Side-chain substitutions in a nanobody against a Phenylobacterium DUF2783 protein

The target was a DUF2783 domain-containing protein from Phenylobacterium.

Target sequence: MTMSLDQALLYFVDLRVQVRGNPAAREIVDHCLALLTAARTADAVTLRRLDAEVETLRRELETRLGKPRPLKVH

Starting nanobody, numbered sequentially along the chain: QVQLVETGGGLVQPGGSLRLSCTASGFTFSDSYMYWVRQAPGKGLEWLSGMGGKGGYKMYARSVKGRFTISRDNAKNTLYLQMNSLQPDDTAVYFCVKFSIDEEERTVSLYWGQGTQVTVSS

A model of the two together, with the target as the first chain:
Amino acid sequence: MTMSLDQALLYFVDLRVQVRGNPAAREIVDHCLALLTAARTADAVTLRRLDAEVETLRRELETRLGKPRPLKVH
Amino acid sequence: QVQLVETGGGLVQPGGSLRLSCTASGFTFSDSYMYWVRQAPGKGLEWLSGMGGKGGYKMYARSVKGRFTISRDNAKNTLYLQMNSLQPDDTAVYFCVKFSIDEEERTVSLYWGQGTQVTVSS
């Protein structure tokens, strides 16, 4: 199943709401959103580096918070 | 109302240093995640570094880690990028970026200034 850049942005916006009581987690989510918004104009090499950074941060969040509940995608 | 003004660019020799400043107004600076991007001639945007409003979480792109340092002074509404060991490949227009999230509309909006030119040439 393939997730578009816009679907990934929505995923992290929704996650930001879910972690609103955790300032450290919100900063990580905001960092992921910043990387994803930058990726819209980035070249192919930059996109691969950004994808790796976002995946690293997603895994860090799961380590700190446990696996999130499944989110519905539009 | 949101205004971001980048300063501190210029011409520098390889190996040199510059400190960029981004002065912000029109929003609560201390609550805002901010980041730096650059655009080299004919290239897309490259994300460089970002930090949260409380200053606790800093991230760097691998291309600049160890050479660039992001910081902020919330009393002065100013974000900084200290750039050391500059090389010709660092030549670009540098922008600071604030993004806003509307959680009800599930939208993300970006704000940035006009940028500041950094030229690294012998």
């Amino acid at each position: 199943m393939t997730m578009s850049l816009d679907q990934a942005l929505l995923y992290f916006v929704d996650l930001r709401v879910q972690v609103r009581g955790n300032p450290a987690a919100r900063e990580i989510v905001d960092h992921c959103l910043a990387l994803l918004t930058a990726a819209r104009t980035a070249d192919a090499v930059t996109l691969r580096r950004l994808d790796a950074e976002v995946e690293t941060l997603r895994r860090e969040l799961e380590t700190r918070l446990g696996k999130p509940r499944p989110l519905k995608v539009h | 109302q949101v205004q971001l003004v980048e300063t501190g660019g210029g011409l520098v020799q390889p190996g040199g240093s510059l400190r960029l400043s981004c002065t912000a107004s029109g929003f609560t600076f201390s609550d805002s995640y901010m980041y730096w991007v650059r655009q080299a001639p004919g290239k897309g945007l490259e994300w460089l570094s970002g930090m949260g409003g409380k200053g606790g979480y800093k991230m760097y792109a691998r291309s600049v880690k160890g050479r660039f340092t992001i910081s902020r002074d919330n009393a002065k509404n100013t974000l900084y990028l200290q750039m050391n060991s500059l090389q010709p490949d660092d030549t670009a227009v540098y922008f600071c970026v604030k993004f806003s999230i509307d959680e009800e509309e599930r939208t993300v909006s970006l704000y940035w200034g006009q940028g500041t030119q950094v030229t690294v040439s012998s």

Binding was never measured, and every structure and outcome described here was a computed prediction.

1. The first mutant of the nanobody had threonine in place of Tyr35, lysine in place of Gly52, alanine in place of Gly56 and lysine in place of Arg106. The change was predicted to hurt binding. In the starting design, which remained the parent, Tyr35 lay against target Ala34 and hydrogen-bonded to target Thr37, while Arg106 touched target Leu10 and formed a salt bridge with target Asp14. The mutant could not be placed reliably on the target, so the fate of these contacts was unknown.

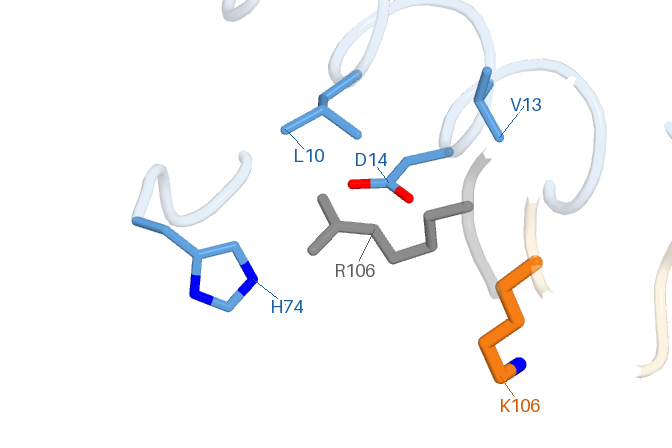
Lysine (orange) in place of Arg106 (gray), overlaid on the parent's pose, with target Leu10, Val13 and Asp14 in blue. The close-ups each come from a single predicted structure, whose polar contacts are dashed; a bond that most other predictions lack is treated as absent in the text.

2. Valine in place of Gly55, in CDR2, was favorable for predicted binding. The glycine had only grazed target Glu27. Valine packed against target Pro23, Ala24 and Glu27, and the binder backbone at positions 55 and 56 gained hydrogen bonds to that glutamate. A small nonpolar side chain probably helped by covering helix surface that glycine left exposed. This mutant became the parent.

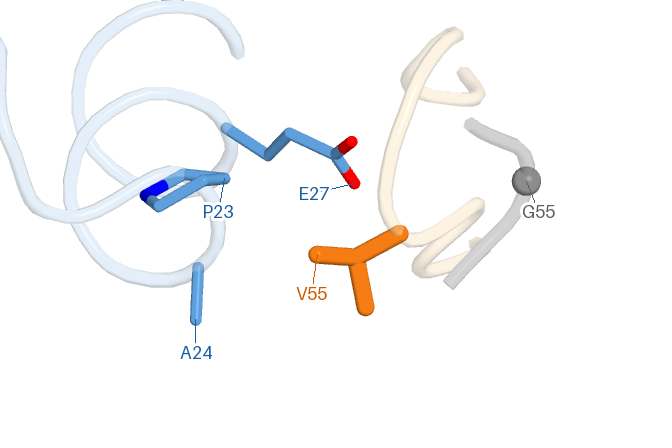
Valine in place of Gly55 beside target Pro23, Ala24 and Glu27, with the earlier binder overlaid on the new pose.

3. The mutant with lysine in place of Tyr33, arginine in place of Tyr35 and isoleucine in place of Val55 looked like a long step backward in the model. The two CDR1 tyrosines had together covered target Asp30, His31 and Ala34 and hydrogen-bonded to target His31 and Thr37. Flexible, positively charged chains may have fitted that surface poorly, but no dependable complex emerged to show it. The parent was kept.

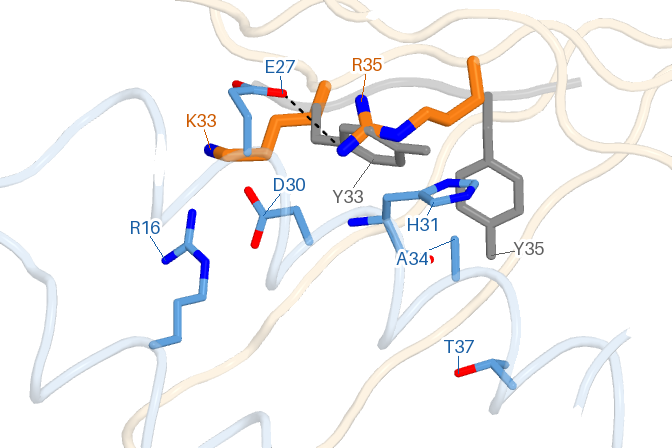
Lysine in place of Tyr33 and arginine in place of Tyr35, near target Asp30, His31, Ala34 and Thr37.

4. Histidine in place of Tyr57, threonine in place of Ile101 and tyrosine in place of Leu110 together helped predicted binding. His57 kept a backbone hydrogen bond to target Glu27 but gave up packing against target Ala24 and Ile28. In CDR3, Thr101 still touched target Val13 and now hydrogen-bonded to target Arg16. Tyr110 stayed against target Thr37 and added a hydrogen bond to the backbone of target Leu33. The new hydroxyl groups may have contributed, although this mutant alone could not apportion the gain. All three substitutions were carried forward.

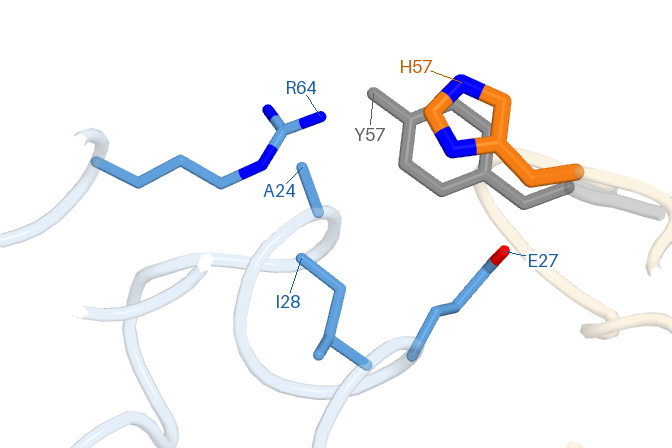
Histidine in place of Tyr57, with target Ala24, Glu27, Ile28 and Arg64.

5. Combining asparagine in place of Gly52, phenylalanine in place of Val55, tryptophan in place of Thr107 and aspartate in place of Tyr110 was computed to be highly unfavorable for binding. Three positions grew bulkier, including the one facing target Pro23 and Ala24, and the ring on target Thr37 gave way to a short acid. Crowding and lost packing were both plausible, but the binder's placement was too uncertain to tell. None of the four was retained.

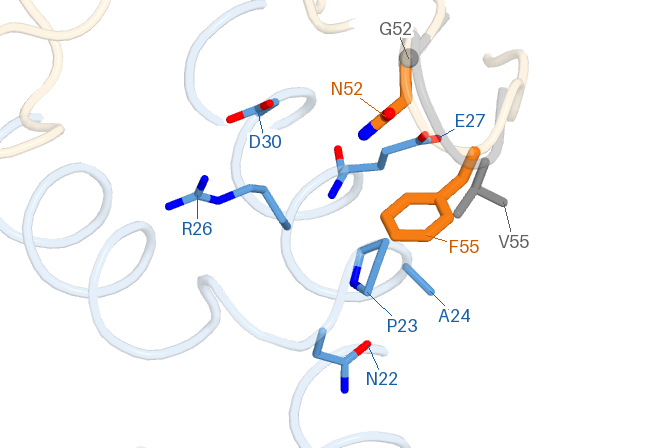
Phenylalanine in place of Val55 and asparagine in place of Gly52, overlaid on the parent's pose near target Pro23, Ala24 and Glu27.

6. The mutant with valine in place of Thr101 looked like a step backward in the prediction. Valine has nearly the shape of threonine, with a methyl group where the hydroxyl was. It packed against target Val13 and Arg16 but could not hydrogen-bond to the arginine, and binder Val108 lost contact with target Leu9. In this parent, the polar contact appeared to be worth more than the added packing, and Thr101 stayed.

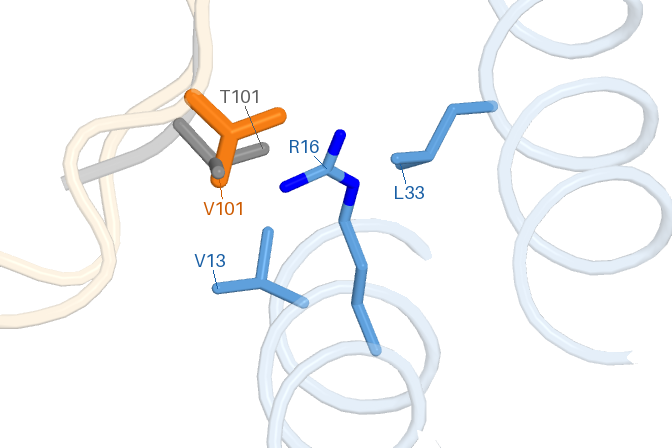
Valine in place of Thr101, with target Val13, Arg16 and Leu33.

7. Arginine in place of Tyr35, glycine in place of Asp102, lysine in place of Arg106 and histidine in place of Thr107 were predicted to hurt binding severely. Asp102 and Thr107 had scarcely reached target Val13, whereas Tyr35 had engaged target Ala34 and Thr37, and Arg106 had paired with target Asp14. Altering the latter two positions was a possible cause, as was a looser CDR3, but the model gave no trustworthy arrangement. The parent was unchanged.

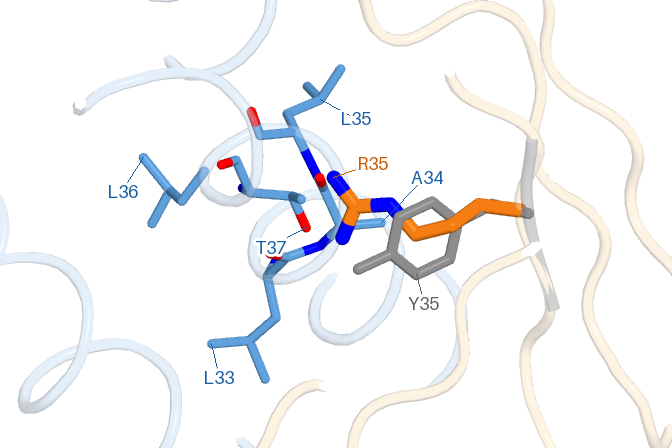
Arginine in place of Tyr35, overlaid on the parent's pose beside target Leu33 through Thr37.

8. Tyrosine in place of His57 was neutral for predicted binding. The backbone hydrogen bond to target Glu27 persisted, and the longer side chain touched target Ala24 and hydrogen-bonded to target Arg64. These added contacts brought no clear advantage, which suggested that histidine had not driven the gain in mutant 4. The parent kept His57.

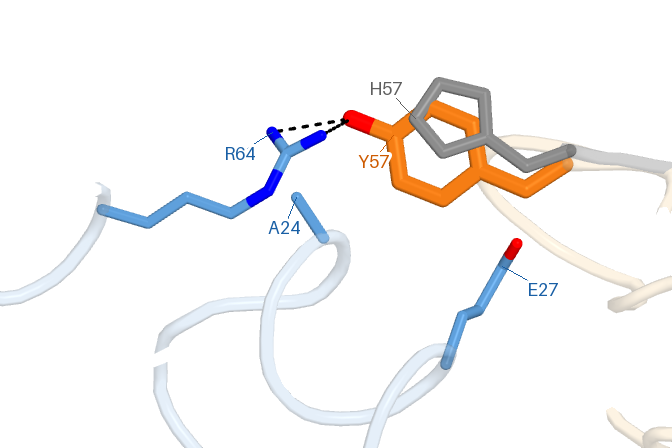
Tyrosine in place of His57, with target Ala24, Glu27 and Arg64.

9. With tryptophan in place of Tyr33, tyrosine in place of Gly56 and isoleucine in place of Phe99, the modelled mutant looked like a major setback. In the parent, Tyr33 and Phe99 both lay against target Asp30, and the Gly56 backbone bonded to target Glu27. Larger residues at 33 and 56 may have crowded this helix face, although no reliable binding geometry was obtained. The mutant was dropped.

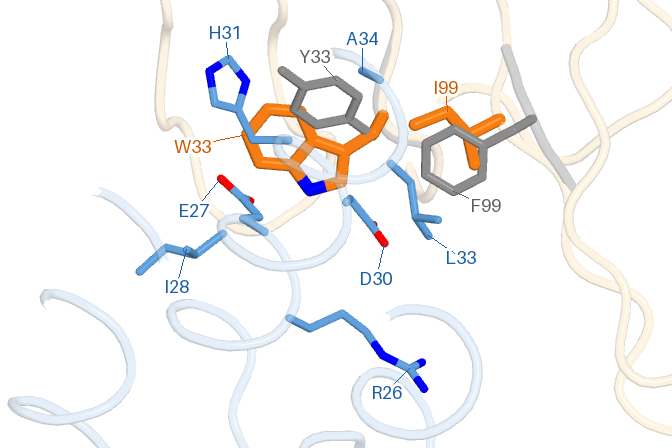
Tryptophan in place of Tyr33 and isoleucine in place of Phe99, overlaid on the parent's pose near target Asp30, His31, Leu33 and Ala34.

10. Glycine in place of Tyr33, threonine in place of Tyr35, aspartate in place of Gly52 and isoleucine in place of Thr107 greatly hurt predicted binding. Both CDR1 rings were removed from the target helix between Asp30 and Thr37, and a negative charge was introduced near target Glu27. Lost packing or repulsion could have been responsible, but the position of the binder was unresolved. The parent stood.

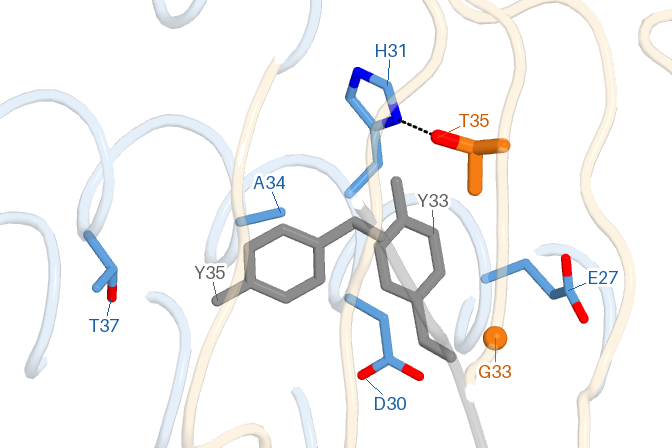
Glycine in place of Tyr33 and threonine in place of Tyr35, with target Asp30, His31, Ala34 and Thr37.

11. The set of arginine in place of Lys54, phenylalanine in place of His57, leucine in place of Phe99 and valine in place of Glu103 was unfavorable for binding in the model. Arg54 gained contact with target Pro23, Phe57 with target Ala24 and Ile28, and Leu99 with target Ala34, while Val103 remained against target Val17. The contacts therefore did not explain the decline, and the set was not retained.

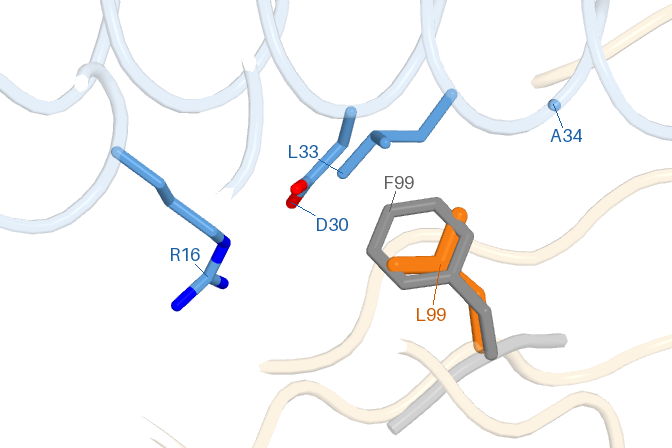
Leucine in place of Phe99, with target Arg16, Asp30, Leu33 and Ala34.

12. The mutant with asparagine in place of Val55, histidine in place of Gly56 and asparagine in place of Arg106 looked far poorer than the parent in the prediction. Asn55 kept its backbone bond to target Glu27 but no longer covered target Pro23 and Ala24. His56 lost its own backbone bond to that glutamate. Asn106 still touched target Leu10 but, being uncharged, could not form the salt bridge with target Asp14. Any of these losses may have mattered, and the parent was kept.

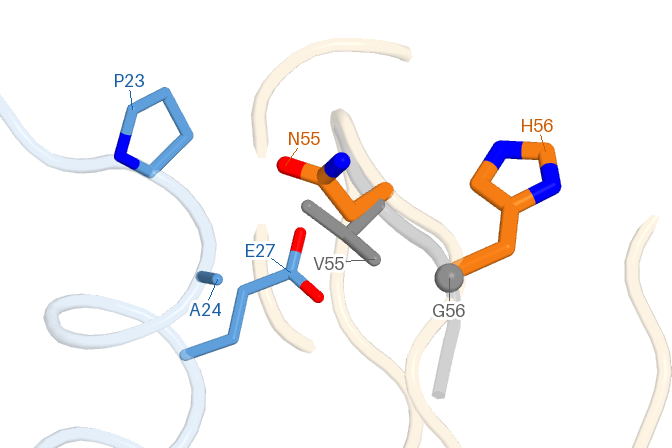
Asparagine in place of Val55 and histidine in place of Gly56, with target Pro23, Ala24 and Glu27.

13. Isoleucine in place of Tyr110 was predicted to hurt binding. It preserved packing against target Thr37 but had no hydroxyl to offer the backbone of target Leu33. Binder Tyr35, Leu45 and Val55 also lost some packing. Nonpolar contact alone seemed a poor substitute for the reach and hydrogen bonding of tyrosine, which stayed in the parent.

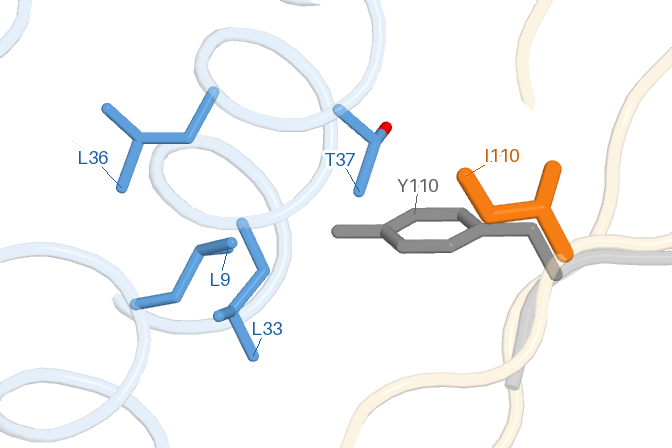
Isoleucine in place of Tyr110, with target Leu9, Leu33, Leu36 and Thr37.

14. Valine in place of Tyr33, with lysine in place of both Asp102 and Arg106, was strongly unfavorable for predicted binding. Valine could not reproduce the hydrogen bond from Tyr33 to target His31, and the charge reversal at 102 made CDR3 more positive near target Arg16. Without a credible model of the complex, these explanations remained conjectures. The mutant was set aside.

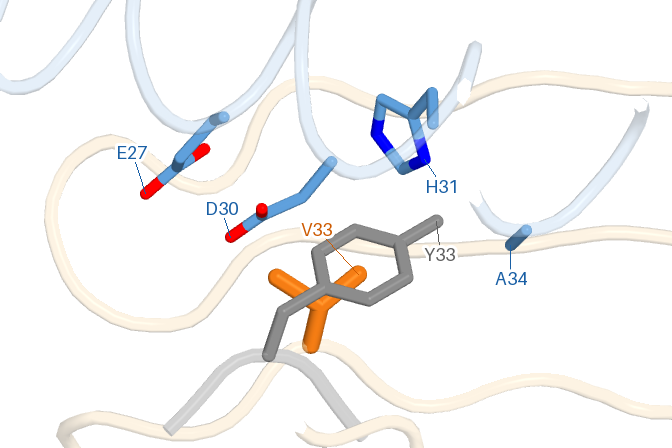
Valine in place of Tyr33, with target Glu27, Asp30, His31 and Ala34.

15. The mutant with asparagine in place of Tyr33, tyrosine in place of Gly53, serine in place of Met59 and histidine in place of Phe99 looked like a large step backward in the computation. Three side chains that had packed around target Asp30 and His31 became smaller or more polar, and a ring was added near target Glu27. No convincing orientation was found, so the effects could not be separated. The parent remained.

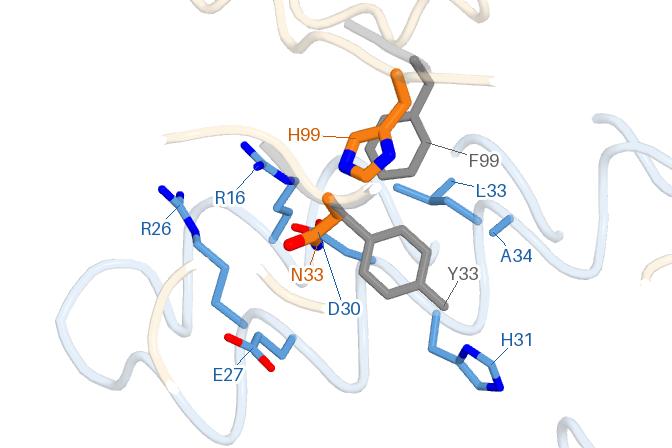
Asparagine in place of Tyr33 and histidine in place of Phe99, overlaid on the parent's pose near target Asp30, His31, Leu33 and Ala34.

16. Serine in place of Tyr33, tyrosine in place of His57, leucine in place of Phe99 and valine in place of Thr101 together helped predicted binding. The nanobody shifted on the target. Ser33 hydrogen-bonded to target Asp30, and binder Tyr35 left target Thr37 to bond with target His31 and the backbone of target Asp30 and His31. Tyr57 lay against target Ile28, His31, Glu60 and Arg64, Leu99 against target Asp30 and Ala34, and Val101 against target Val13, Arg16 and Leu33. Singly, Tyr57 had been neutral and Val101 unfavorable, so the gain appeared to depend on the other substitutions or on the combination. Perhaps smaller residues at 33 and 99 allowed the new fit. This mutant became the parent.

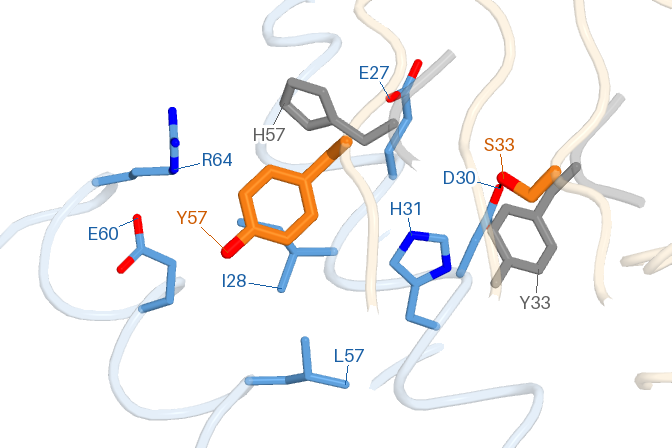
Tyrosine in place of His57 and serine in place of Tyr33, with target Ile28, Asp30, His31, Glu60 and Arg64.

17. Phenylalanine in place of Gly52, tryptophan in place of Tyr57, phenylalanine in place of Leu99 and isoleucine in place of Val101 were jointly very unfavorable for modelled binding. Every substitution added bulk, most of all at Gly52, which had just brushed target Glu27 and His31. Earlier parents had accommodated Phe99 and Ile101, so crowding in CDR2 was a reasonable suspicion, but the mutant had no well-defined placement. It was not carried forward.

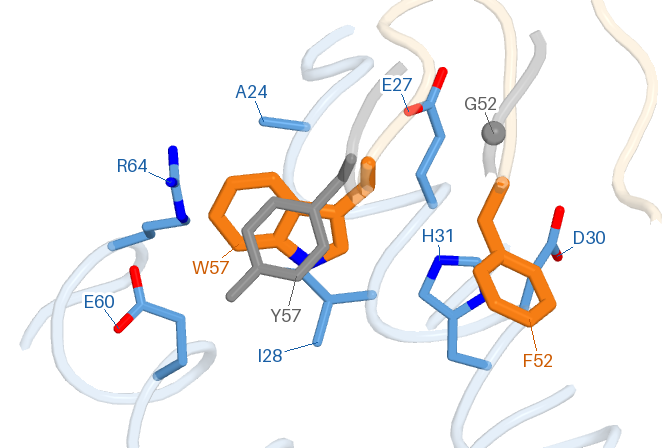
Tryptophan in place of Tyr57 and phenylalanine in place of Gly52, overlaid on the parent's pose near target Glu27, Ile28, His31 and Arg64.

18. The mutant with aspartate in place of Tyr110 looked like a setback in the prediction. In the shifted parent, the tyrosine rested on target Ala34 and Thr37 and hydrogen-bonded to the backbone of target Ala34 and Ala38. Aspartate hardly reached target Thr37, and binder Tyr35 lost its hydrogen bonds to target Asp30 and His31. As with isoleucine, the shorter side chain apparently could not span the gap to the target backbone. Tyr110 was retained.

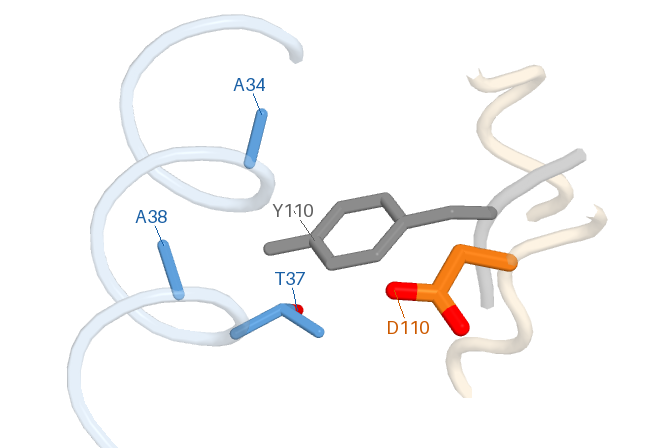
Aspartate in place of Tyr110, with target Ala34, Thr37 and Ala38.

The best design overall was mutant 16, which was predicted to bind far better than the start and had a confidently modelled interface. It carried serine in place of Tyr33, valine in place of Gly55, leucine in place of Phe99, valine in place of Ile101 and tyrosine in place of Leu110.

Final sequence: QVQLVETGGGLVQPGGSLRLSCTASGFTFSDSSMYWVRQAPGKGLEWLSGMGGKVGYKMYARSVKGRFTISRDNAKNTLYLQMNSLQPDDTAVYFCVKLSVDEEERTVSYYWGQGTQVTVSS

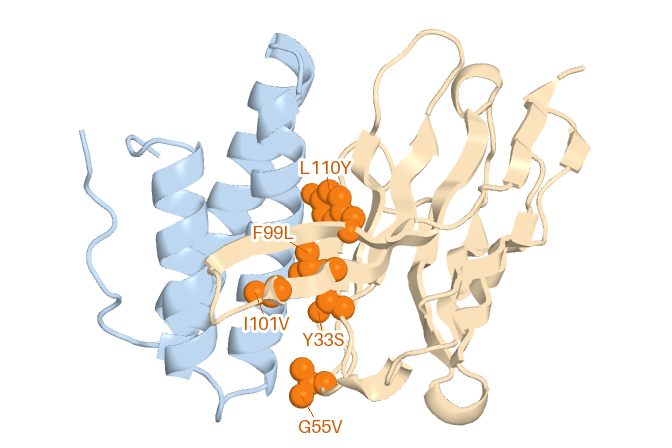
The final complex, with the target in pale blue, the binder in pale orange and the side chains that differ from the start as orange spheres.

The predictions favored a binder that followed the target helix from Pro23 to Ala38. In CDR2, this meant backbone hydrogen bonds to target Glu27, a compact nonpolar valine at 55 over target Pro23 and Ala24, and tyrosine at 57, where histidine had also served. Farther along, they favored tyrosines at binder positions 35 and 110, which combined packing with hydrogen bonds to the target backbone, while framework Trp47 covered target Ala34, Leu35 and Ala38. Small, polar Ser33 and aliphatic Leu99 and Val101 were supported only as a group with Tyr57. Charged CDR3 residues completed the interface, with Glu103 paired to target Arg16 and Arg26, and Arg106 to target Asp14.

The predictions most directly disfavored isoleucine or aspartate at binder position 110. They also disfavored every mutant that replaced Tyr35, Val55 or Arg106, or added a side chain at Gly52, Gly53 or Gly56, although those substitutions always came with others. Extra contacts alone did not ensure better predicted binding, and a side chain's value appeared to depend on its neighbors.